# A nanobody against an archaeal Sm-like protein

A phenylalanine sits on a strand of our target, a putative snRNP Sm-like protein from Archaea, between a serine and an aspartate. Around it lie neighbouring strands, a short loop and the end of a helix, and this is the surface our nanobody faces. Nothing here has been tested at the bench: the structures and the effects on binding all come from computation.

Here is the target: MTRPFDELTKVLGQQVLVRLKGDRIVRGTLASFDVHLNIILENAEELANNEEQSVKEKYPKIMVRGDNIIFIAL

And here is the starting nanobody: QVQLQESGGGLVQAGGSLRLSCAASGRTDDIIAMGWFRQAPGKEREFVAAIYWKSGSTKYVDSVKGRFTISRDNSKNTVYLEMNSLKPEDTAVYYCGAIADGTGLITEPERYDYWGQGTQVTVSS

The two are predicted to dock like this:
């Protein structure tokens, strides 16, 4: 049986795109997650919410609280 | 519930090569990642390399990049560490670890649920 967190396990170590509350977009390497969907992203980039999705800011490592996540594009 | 068995250690001259193997047995379906750590006398266990089991993505400590390659054979539940251009500073006991319960950072030894008994690698000058 495949559960939603099993799908996240498949992409550990790969780049994901994350939509956050406040219409913010972050992409980065999914390094870890927990049962509350708190995630660690490595080499993370916050993207401008525009057609070009230019990089607004870079972070070597961030934790994103699960309650701020709208979706994760797999 | 997961047993790990390392092999392939030994004595080698500086500049030489070794291939370590780690075979997993038991309840292996839940393995999320496998990694190699090393411990020299008087030092803490140090991250060397790891591989995420499903994606195949790898991570290395900077001091081994370009010299060591981690790979896997899912059909045999085995991970390998190809060590090239060995230096005396690579001398250590090499341990295989597995993450199977929950997720954690693959570089942190305290996140690993299972460990092998270690295999000695000695690099002489």
């Amino acid at each position: 049986m495949t559960r939603p967190f099993d799908e996240l396990t498949k992409v550990l170590g790969q780049q994901v795109l994350v939509r956050l509350k406040g219409d913010r977009i972050v992409r980065g390497t999914l390094a870890s997650f927990d049962v509350h969907l708190n995630i660690i992203l490595e080499n993370a980039e916050e993207l401008a919410n525009n057609e070009e999705q230019s990089v607004k800011e870079k972070y070597p490592k961030i934790m994103v609280r699960g309650d701020n996540i709208i979706f994760i594009a797999l | 519930q997961v047993q790990l068995q390392e092999s392939g250690g030994g004595l080698v001259q500086a500049g030489g090569s070794l291939r370590l193997s780690c075979a997993a047995s038991g309840r292996t379906d839940d393995i999320i990642a496998m990694g190699w750590f090393r411990q020299a006398p008087g030092k803490e266990r140090e991250f060397v390399a790891a591989i995420y089991w499903k994606s195949g993505s790898t991570k290395y400590v900077d001091s081994v990049k370009g010299r060591f390659t981690i790979s896997r054979d899912n059909s045999k539940n085995t991970v390998y560490l190809e060590m090239n251009s060995l230096k005396p500073e690579d001398t250590a006991v090499y341990y295989c670890g597995a993450i199977a319960d929950g997720t954690g950072l693959i570089t942190e030894p305290e996140r690993y649920d299972y460990w092998g008994q270690g295999t000695q690698v000695t690099v002489s000058s």

Residues are numbered sequentially along each chain, without an antibody numbering scheme. Every mutation is in the nanobody, and each mutant is compared with the baseline, the best design up to that point.

## CDR3 and the strand around F33

We begin with T103P, at a CDR3 threonine that packs against the target's F33. The mutant ranks worse, and the model cannot place it on the target with confidence. Proline removes both the hydroxyl and the backbone NH and restricts the loop's shape, any of which could matter beside a strand.

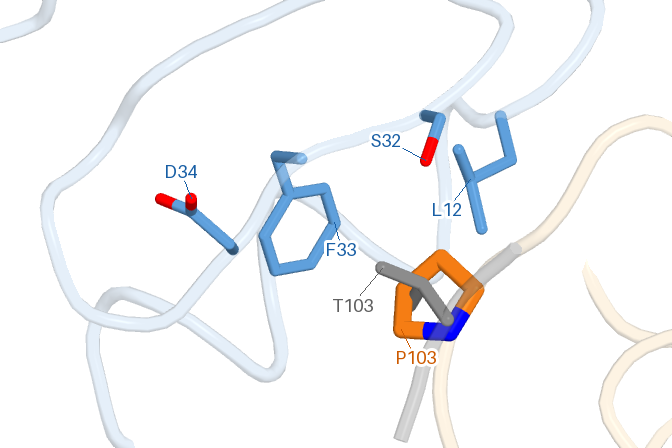
T103P beside target residues S32, F33 and D34, with the old side chain in gray, the new one in orange and the target's residues in blue. Here and below, any dashes link polar atoms that lie close in one sampled model; the text follows the consensus of the predictions, so the two can differ.

Next, A100I, T103S and G104A come together. A100 has no steady contact, T103 rests on the target's F33, and G104 just brushes its A31 and S32. The combination is predicted to impair binding. It has no reliable pose, and we cannot assign the loss to any one mutation.

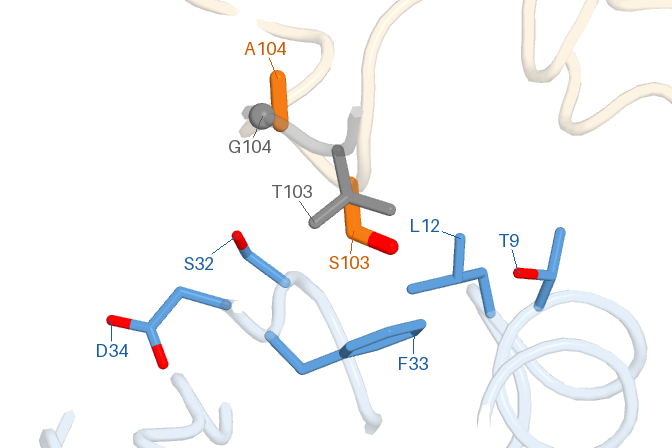
T103S and G104A, with target residues L12, S32, F33 and D34.

T103L puts a larger, purely hydrophobic side chain where threonine meets the target's F33. This is a poorer predicted binder, with an uncertain placement. Leucine might seem a natural partner for an aromatic ring, but there may be too little room for it.

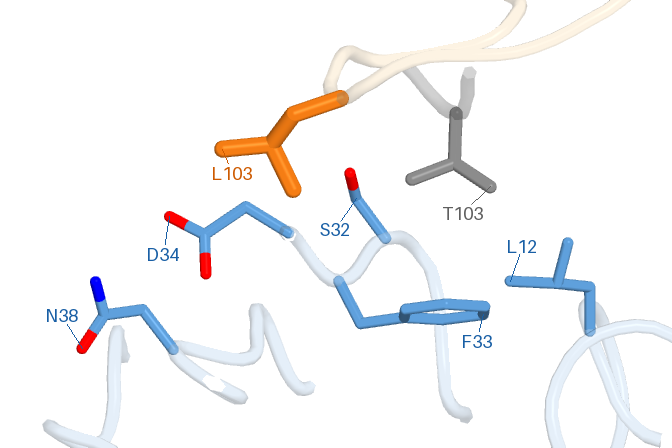
T103L laid onto the baseline's pose, near target residues S32, F33, D34 and N38.

## The hydrophobic contacts of CDR2 and CDR3

In CDR2, Y52 lies against the target's L12 and G13 and hydrogen-bonds to the backbone of its A31. The mutation Y52L is expected to reduce affinity, and no dependable complex emerges. Glycine has no side chain, so the surface at G13 may suit a flat ring better than a branched leucine.

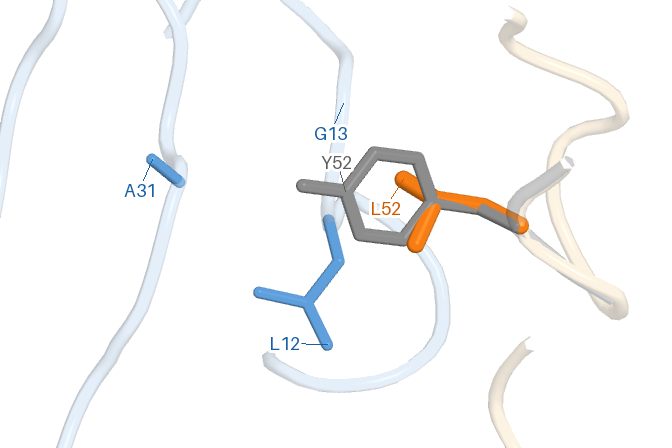
Y52L laid onto the baseline's pose, with target residues L12, G13 and A31.

Back in CDR3, L105E replaces a leucine that covers the target's A31. It ranks worse, leaving the binding mode unresolved. A carboxylate is probably a poor cover for a methyl group, particularly with the target's acidic E42 nearby.

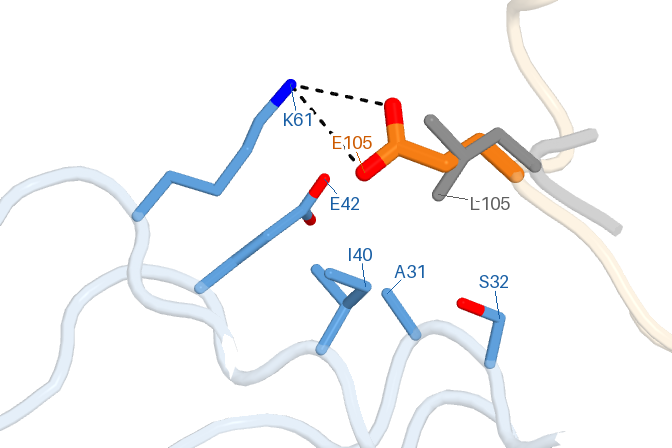
L105E among target residues A31, I40, E42 and K61.

T107D changes a CDR3 threonine that makes no steady contact with the target. This mutation is predicted to improve binding, and it enters the baseline. The aspartate lies near the target's E42, a like charge, which does not explain a gain. Elsewhere, the nanobody's T103 gains a hydrogen bond to the target's S32, while its I32 stops packing on the target's T9. The benefit may therefore be indirect, through the way the loop settles.

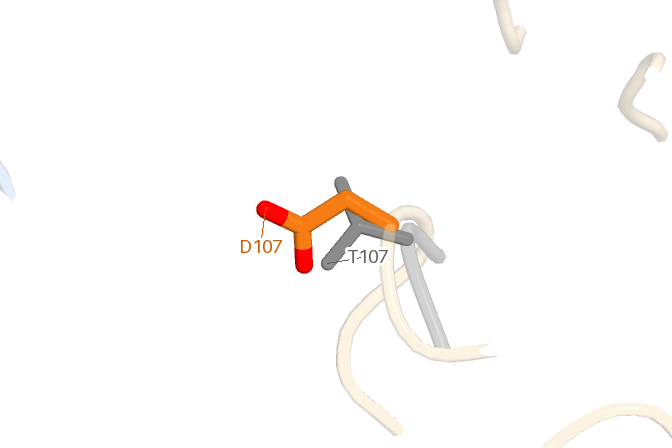
T107D, with no target residue close enough to be drawn.

## The backbone contacts at L12, G13 and F33

S55 in CDR2 hydrogen-bonds to the backbone of the target's L12 and packs against its Q14. With S55D, the design ranks far worse and cannot be docked convincingly. Serine can donate a hydrogen bond to a backbone carbonyl and aspartate ordinarily cannot, which may account for the loss.

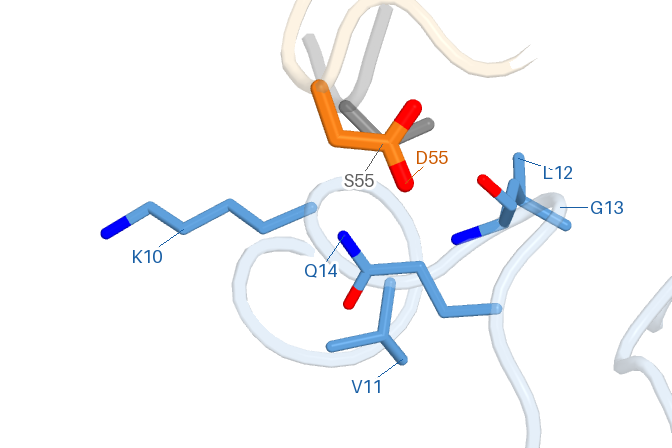
S55D laid onto the baseline's pose, beside target residues L12, G13 and Q14.

Now consider T103K. In this baseline, T103 hydrogen-bonds to the target's S32 and to the backbone of F33, and it also packs on F33. Lysine is expected to reduce affinity sharply, and the model finds no trustworthy arrangement. As with leucine, a long side chain may not fit so close to the strand.

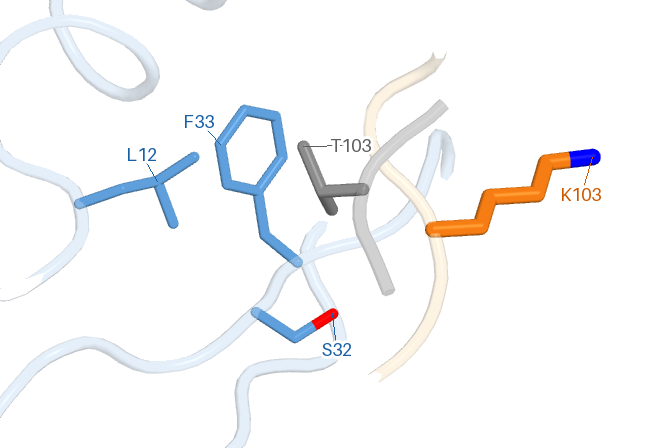
T103K with target residues L12, S32 and F33.

S55G and G104R alter two loops at once, at the serine bonded to the target's L12 backbone and the glycine that grazes its A31 and S32. The result is a much poorer predicted binder with no settled pose. The missing hydroxyl, the bulky arginine or both could be responsible.

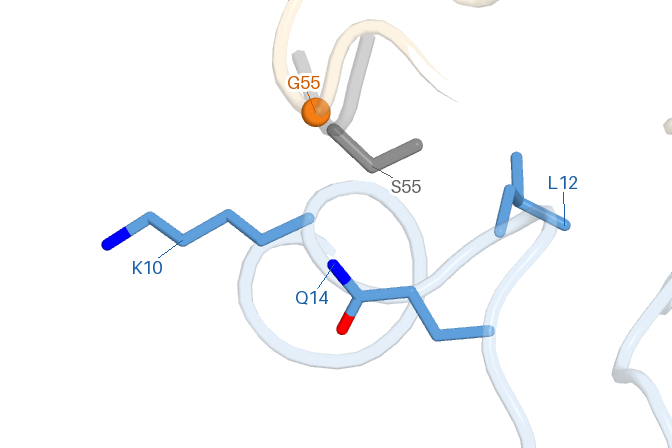
S55G laid onto the baseline's pose, with target residues K10, L12 and Q14.

## CDR1 and CDR2 around L12

Y52I exchanges the ring resting on the target's L12 and G13 for a beta-branched side chain. The mutant ranks far worse, and its position on the target is uncertain. Taken with leucine, this suggests that hydrophobicity alone is not enough here.

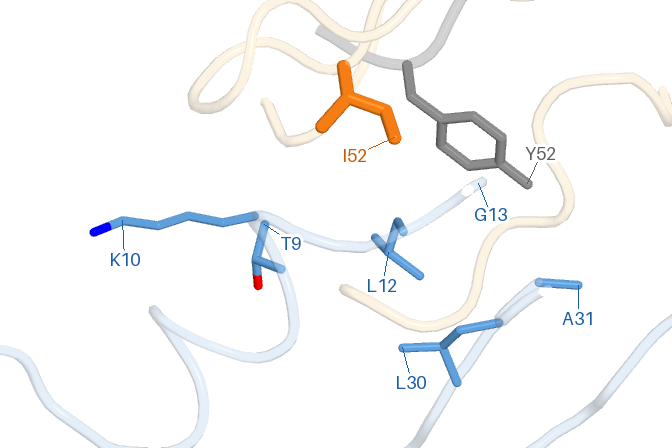
Y52I facing target residues L12, G13, L30 and A31.

In CDR1, the nanobody's I32 now makes only glancing contact with the target's T9 and L12. I32S is predicted to impair binding and yields no reliable complex. Such light contacts hardly explain that, though isoleucine might help support the neighbouring loops.

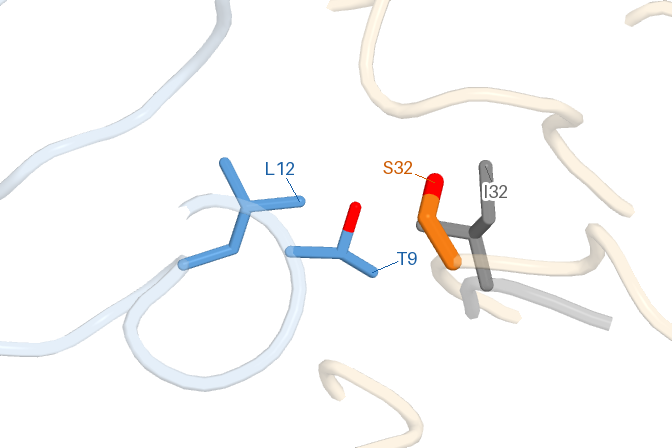
The nanobody's I32S near target residues T9 and L12.

The next mutant pairs Y52L with S57E. Y52 covers the target's L12 and G13, while S57 packs on G13 and hydrogen-bonds to its backbone. Predicted binding is greatly impaired, with no convincing pose. Glutamate cannot donate serine's hydrogen bond, but leucine was already unfavourable on its own in an earlier baseline, so the share due to S57E is unclear.

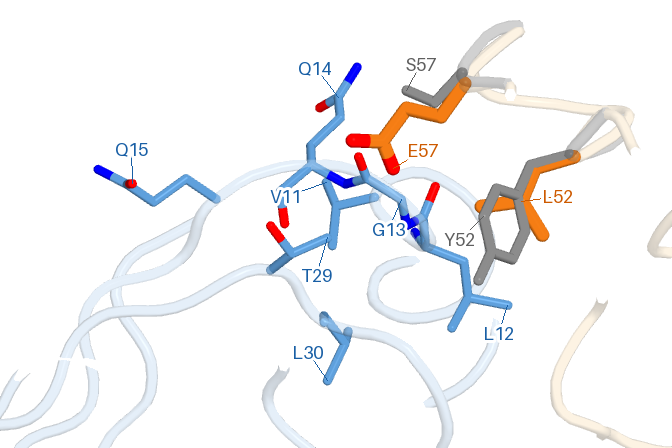
Y52L and S57E laid onto the baseline's pose, with target residues L12, G13, Q14 and Q15.

Y52G removes the side chain that lies on the target's L12 and G13 altogether. It ranks far worse, and the model cannot settle on a placement. Glycine presumably leaves that patch uncovered and may loosen CDR2 as well.

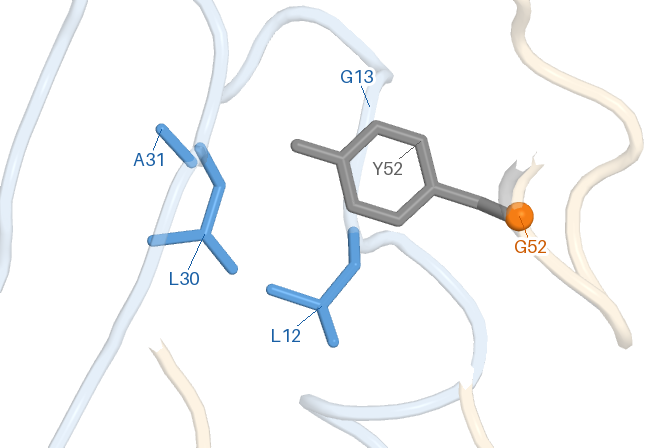
Y52G laid onto the baseline's pose, opposite target residues L12, G13, L30 and A31.

## Both sides of the site, from F33 to G13

G102A adds a methyl group at a CDR3 position with no steady target contact. It is expected to enhance affinity, and the baseline now carries it along with T107D. A102 packs on the target's F33 and forms a backbone-to-backbone hydrogen bond with it. The nanobody's T103 gives up its packing on F33 and its side-chain hydrogen bonds to the target's S32 and F33, and now rests on D34, with its own backbone bonded to that of F33. Alanine probably both steadies the loop and gives the ring a small nonpolar partner.

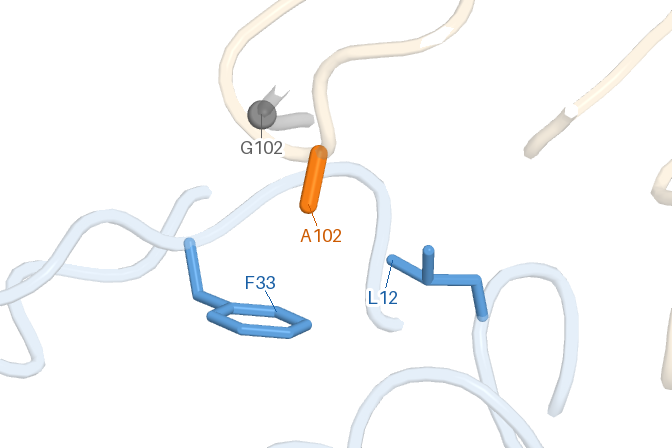
G102A with target residues L12 and F33.

S55P and S57A replace the CDR2 serines that hydrogen-bond to the backbone of the target's L12 and G13, respectively. Together they make a far poorer predicted binder, whose pose is in doubt. Neither new side chain can make those bonds, and proline may also distort the turn, but we cannot separate these effects.

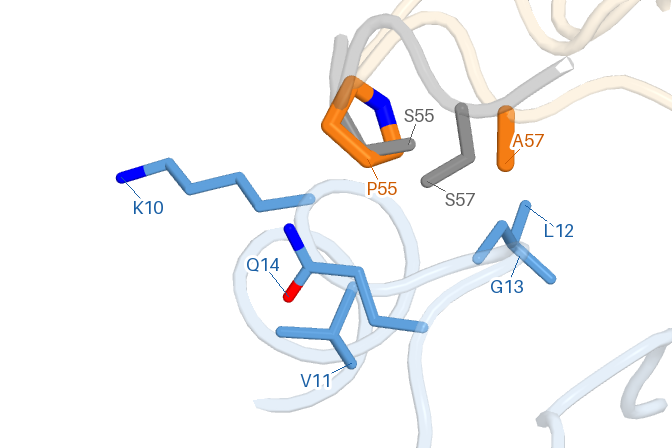
S55P and S57A along target residues L12, G13 and Q14.

I32T and Y52T put threonines in place of the isoleucine that skims the target's T9 and L12 and the tyrosine that covers its L12 and G13. This mutant ranks far worse and has no credible docking. That fits the earlier losses at both positions, without telling us which matters more.

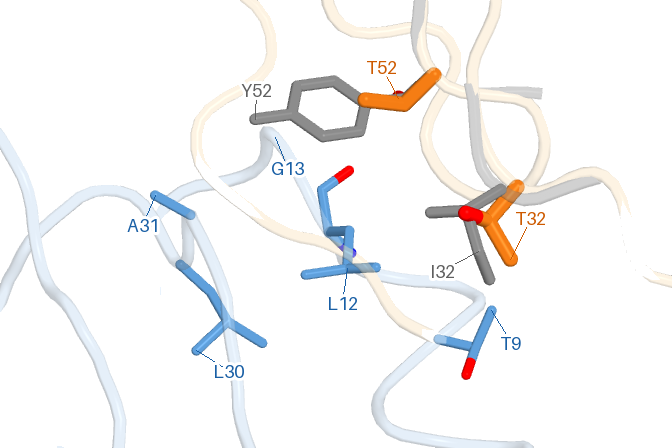
Y52T and I32T laid onto the baseline's pose, with target residues T9, L12, G13 and A31.

Then come Y52F and G104A, at the tyrosine on the target's L12 and G13 and the glycine lightly touching its A31 and S32. The pair is predicted to improve binding, and both join the baseline. F52 keeps the tyrosine's packing, A104 still makes only light contact, and the nanobody's L105 now packs on the target's I40 too. Neither mutation can take sole credit. Still, the ring appears to be what position 52 needs, with the hydroxyl dispensable.

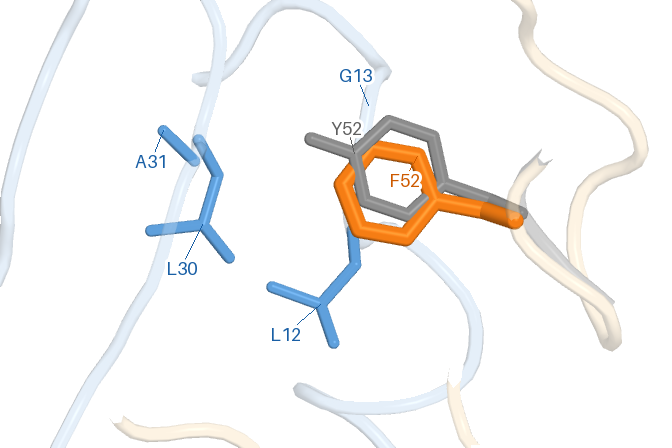
Y52F against target residues L12, G13, L30 and A31.

A100L, A102P and T103A arrive together in CDR3. A100 has no steady contact, A102 packs on the target's F33, T103 packs on its D34, and the latter two bond to the F33 backbone through their own. The mutant ranks better, and all three mutations are kept. P102 and A103 preserve those contacts, and L100 still makes no steady one, so the contacts do not explain the gain. Proline may stiffen a loop already in a suitable shape, though no mutant isolates its effect. Position 103 evidently can do without a hydroxyl in this setting.

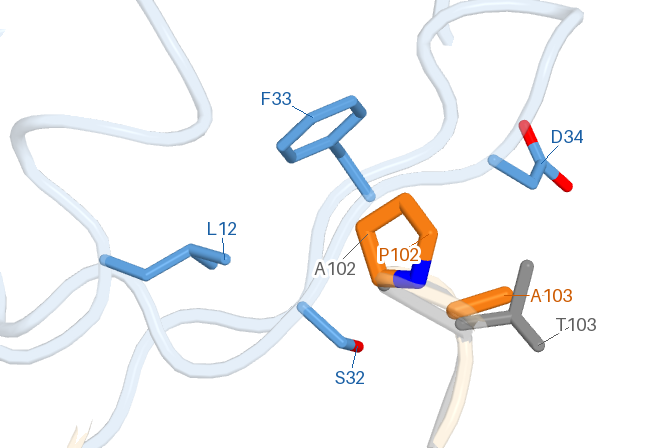
A102P and T103A beside target residues S32, F33 and D34.

## The whole interface

That mutant is the best design overall. It carries Y52F, A100L, G102P, T103A, G104A and T107D, ranks far better than the starting nanobody, and has a confidently predicted interface.

Its sequence is: QVQLQESGGGLVQAGGSLRLSCAASGRTDDIIAMGWFRQAPGKEREFVAAIFWKSGSTKYVDSVKGRFTISRDNSKNTVYLEMNSLKPEDTAVYYCGAILDPAALIDEPERYDYWGQGTQVTVSS

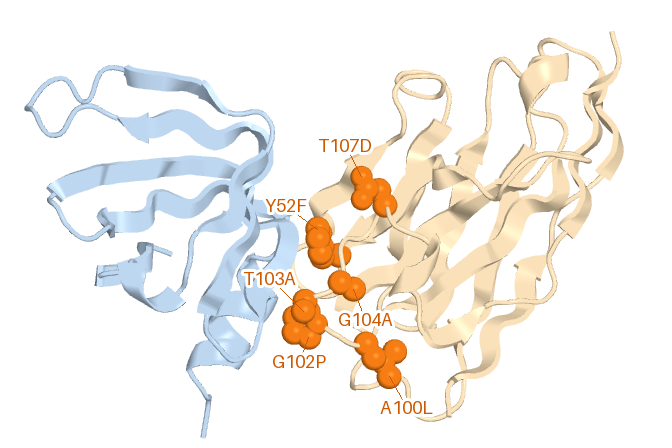
The final complex, with the target in pale blue, the nanobody in pale orange and the side chains that differ from the start as orange spheres.

So what does this target want from a binder? Along the target's F33 and D34, the predictions favor backbone pairing with compact side chains: alanine or proline at nanobody position 102, and threonine or alanine at 103. They also favor keeping the hydrophobic L105 over the target's A31 and I40.

Over the target's L12 and G13, they favor an aromatic ring at nanobody position 52, with serines at 55 and 57 bonding to the backbone. The evidence is firmer for 55, since 57 never changes alone. The nanobody's K54 packs on the target's T9 and K10, and its K59 forms a salt bridge with E42, but neither is tested by mutation. Away from close contact, the predictions prefer aspartate at nanobody position 107 and isoleucine at 32, for reasons the contacts leave open.

What they disfavor in the nanobody is the loss of the ring at 52, an acidic residue at 55 or 105, and proline or a long side chain at 103.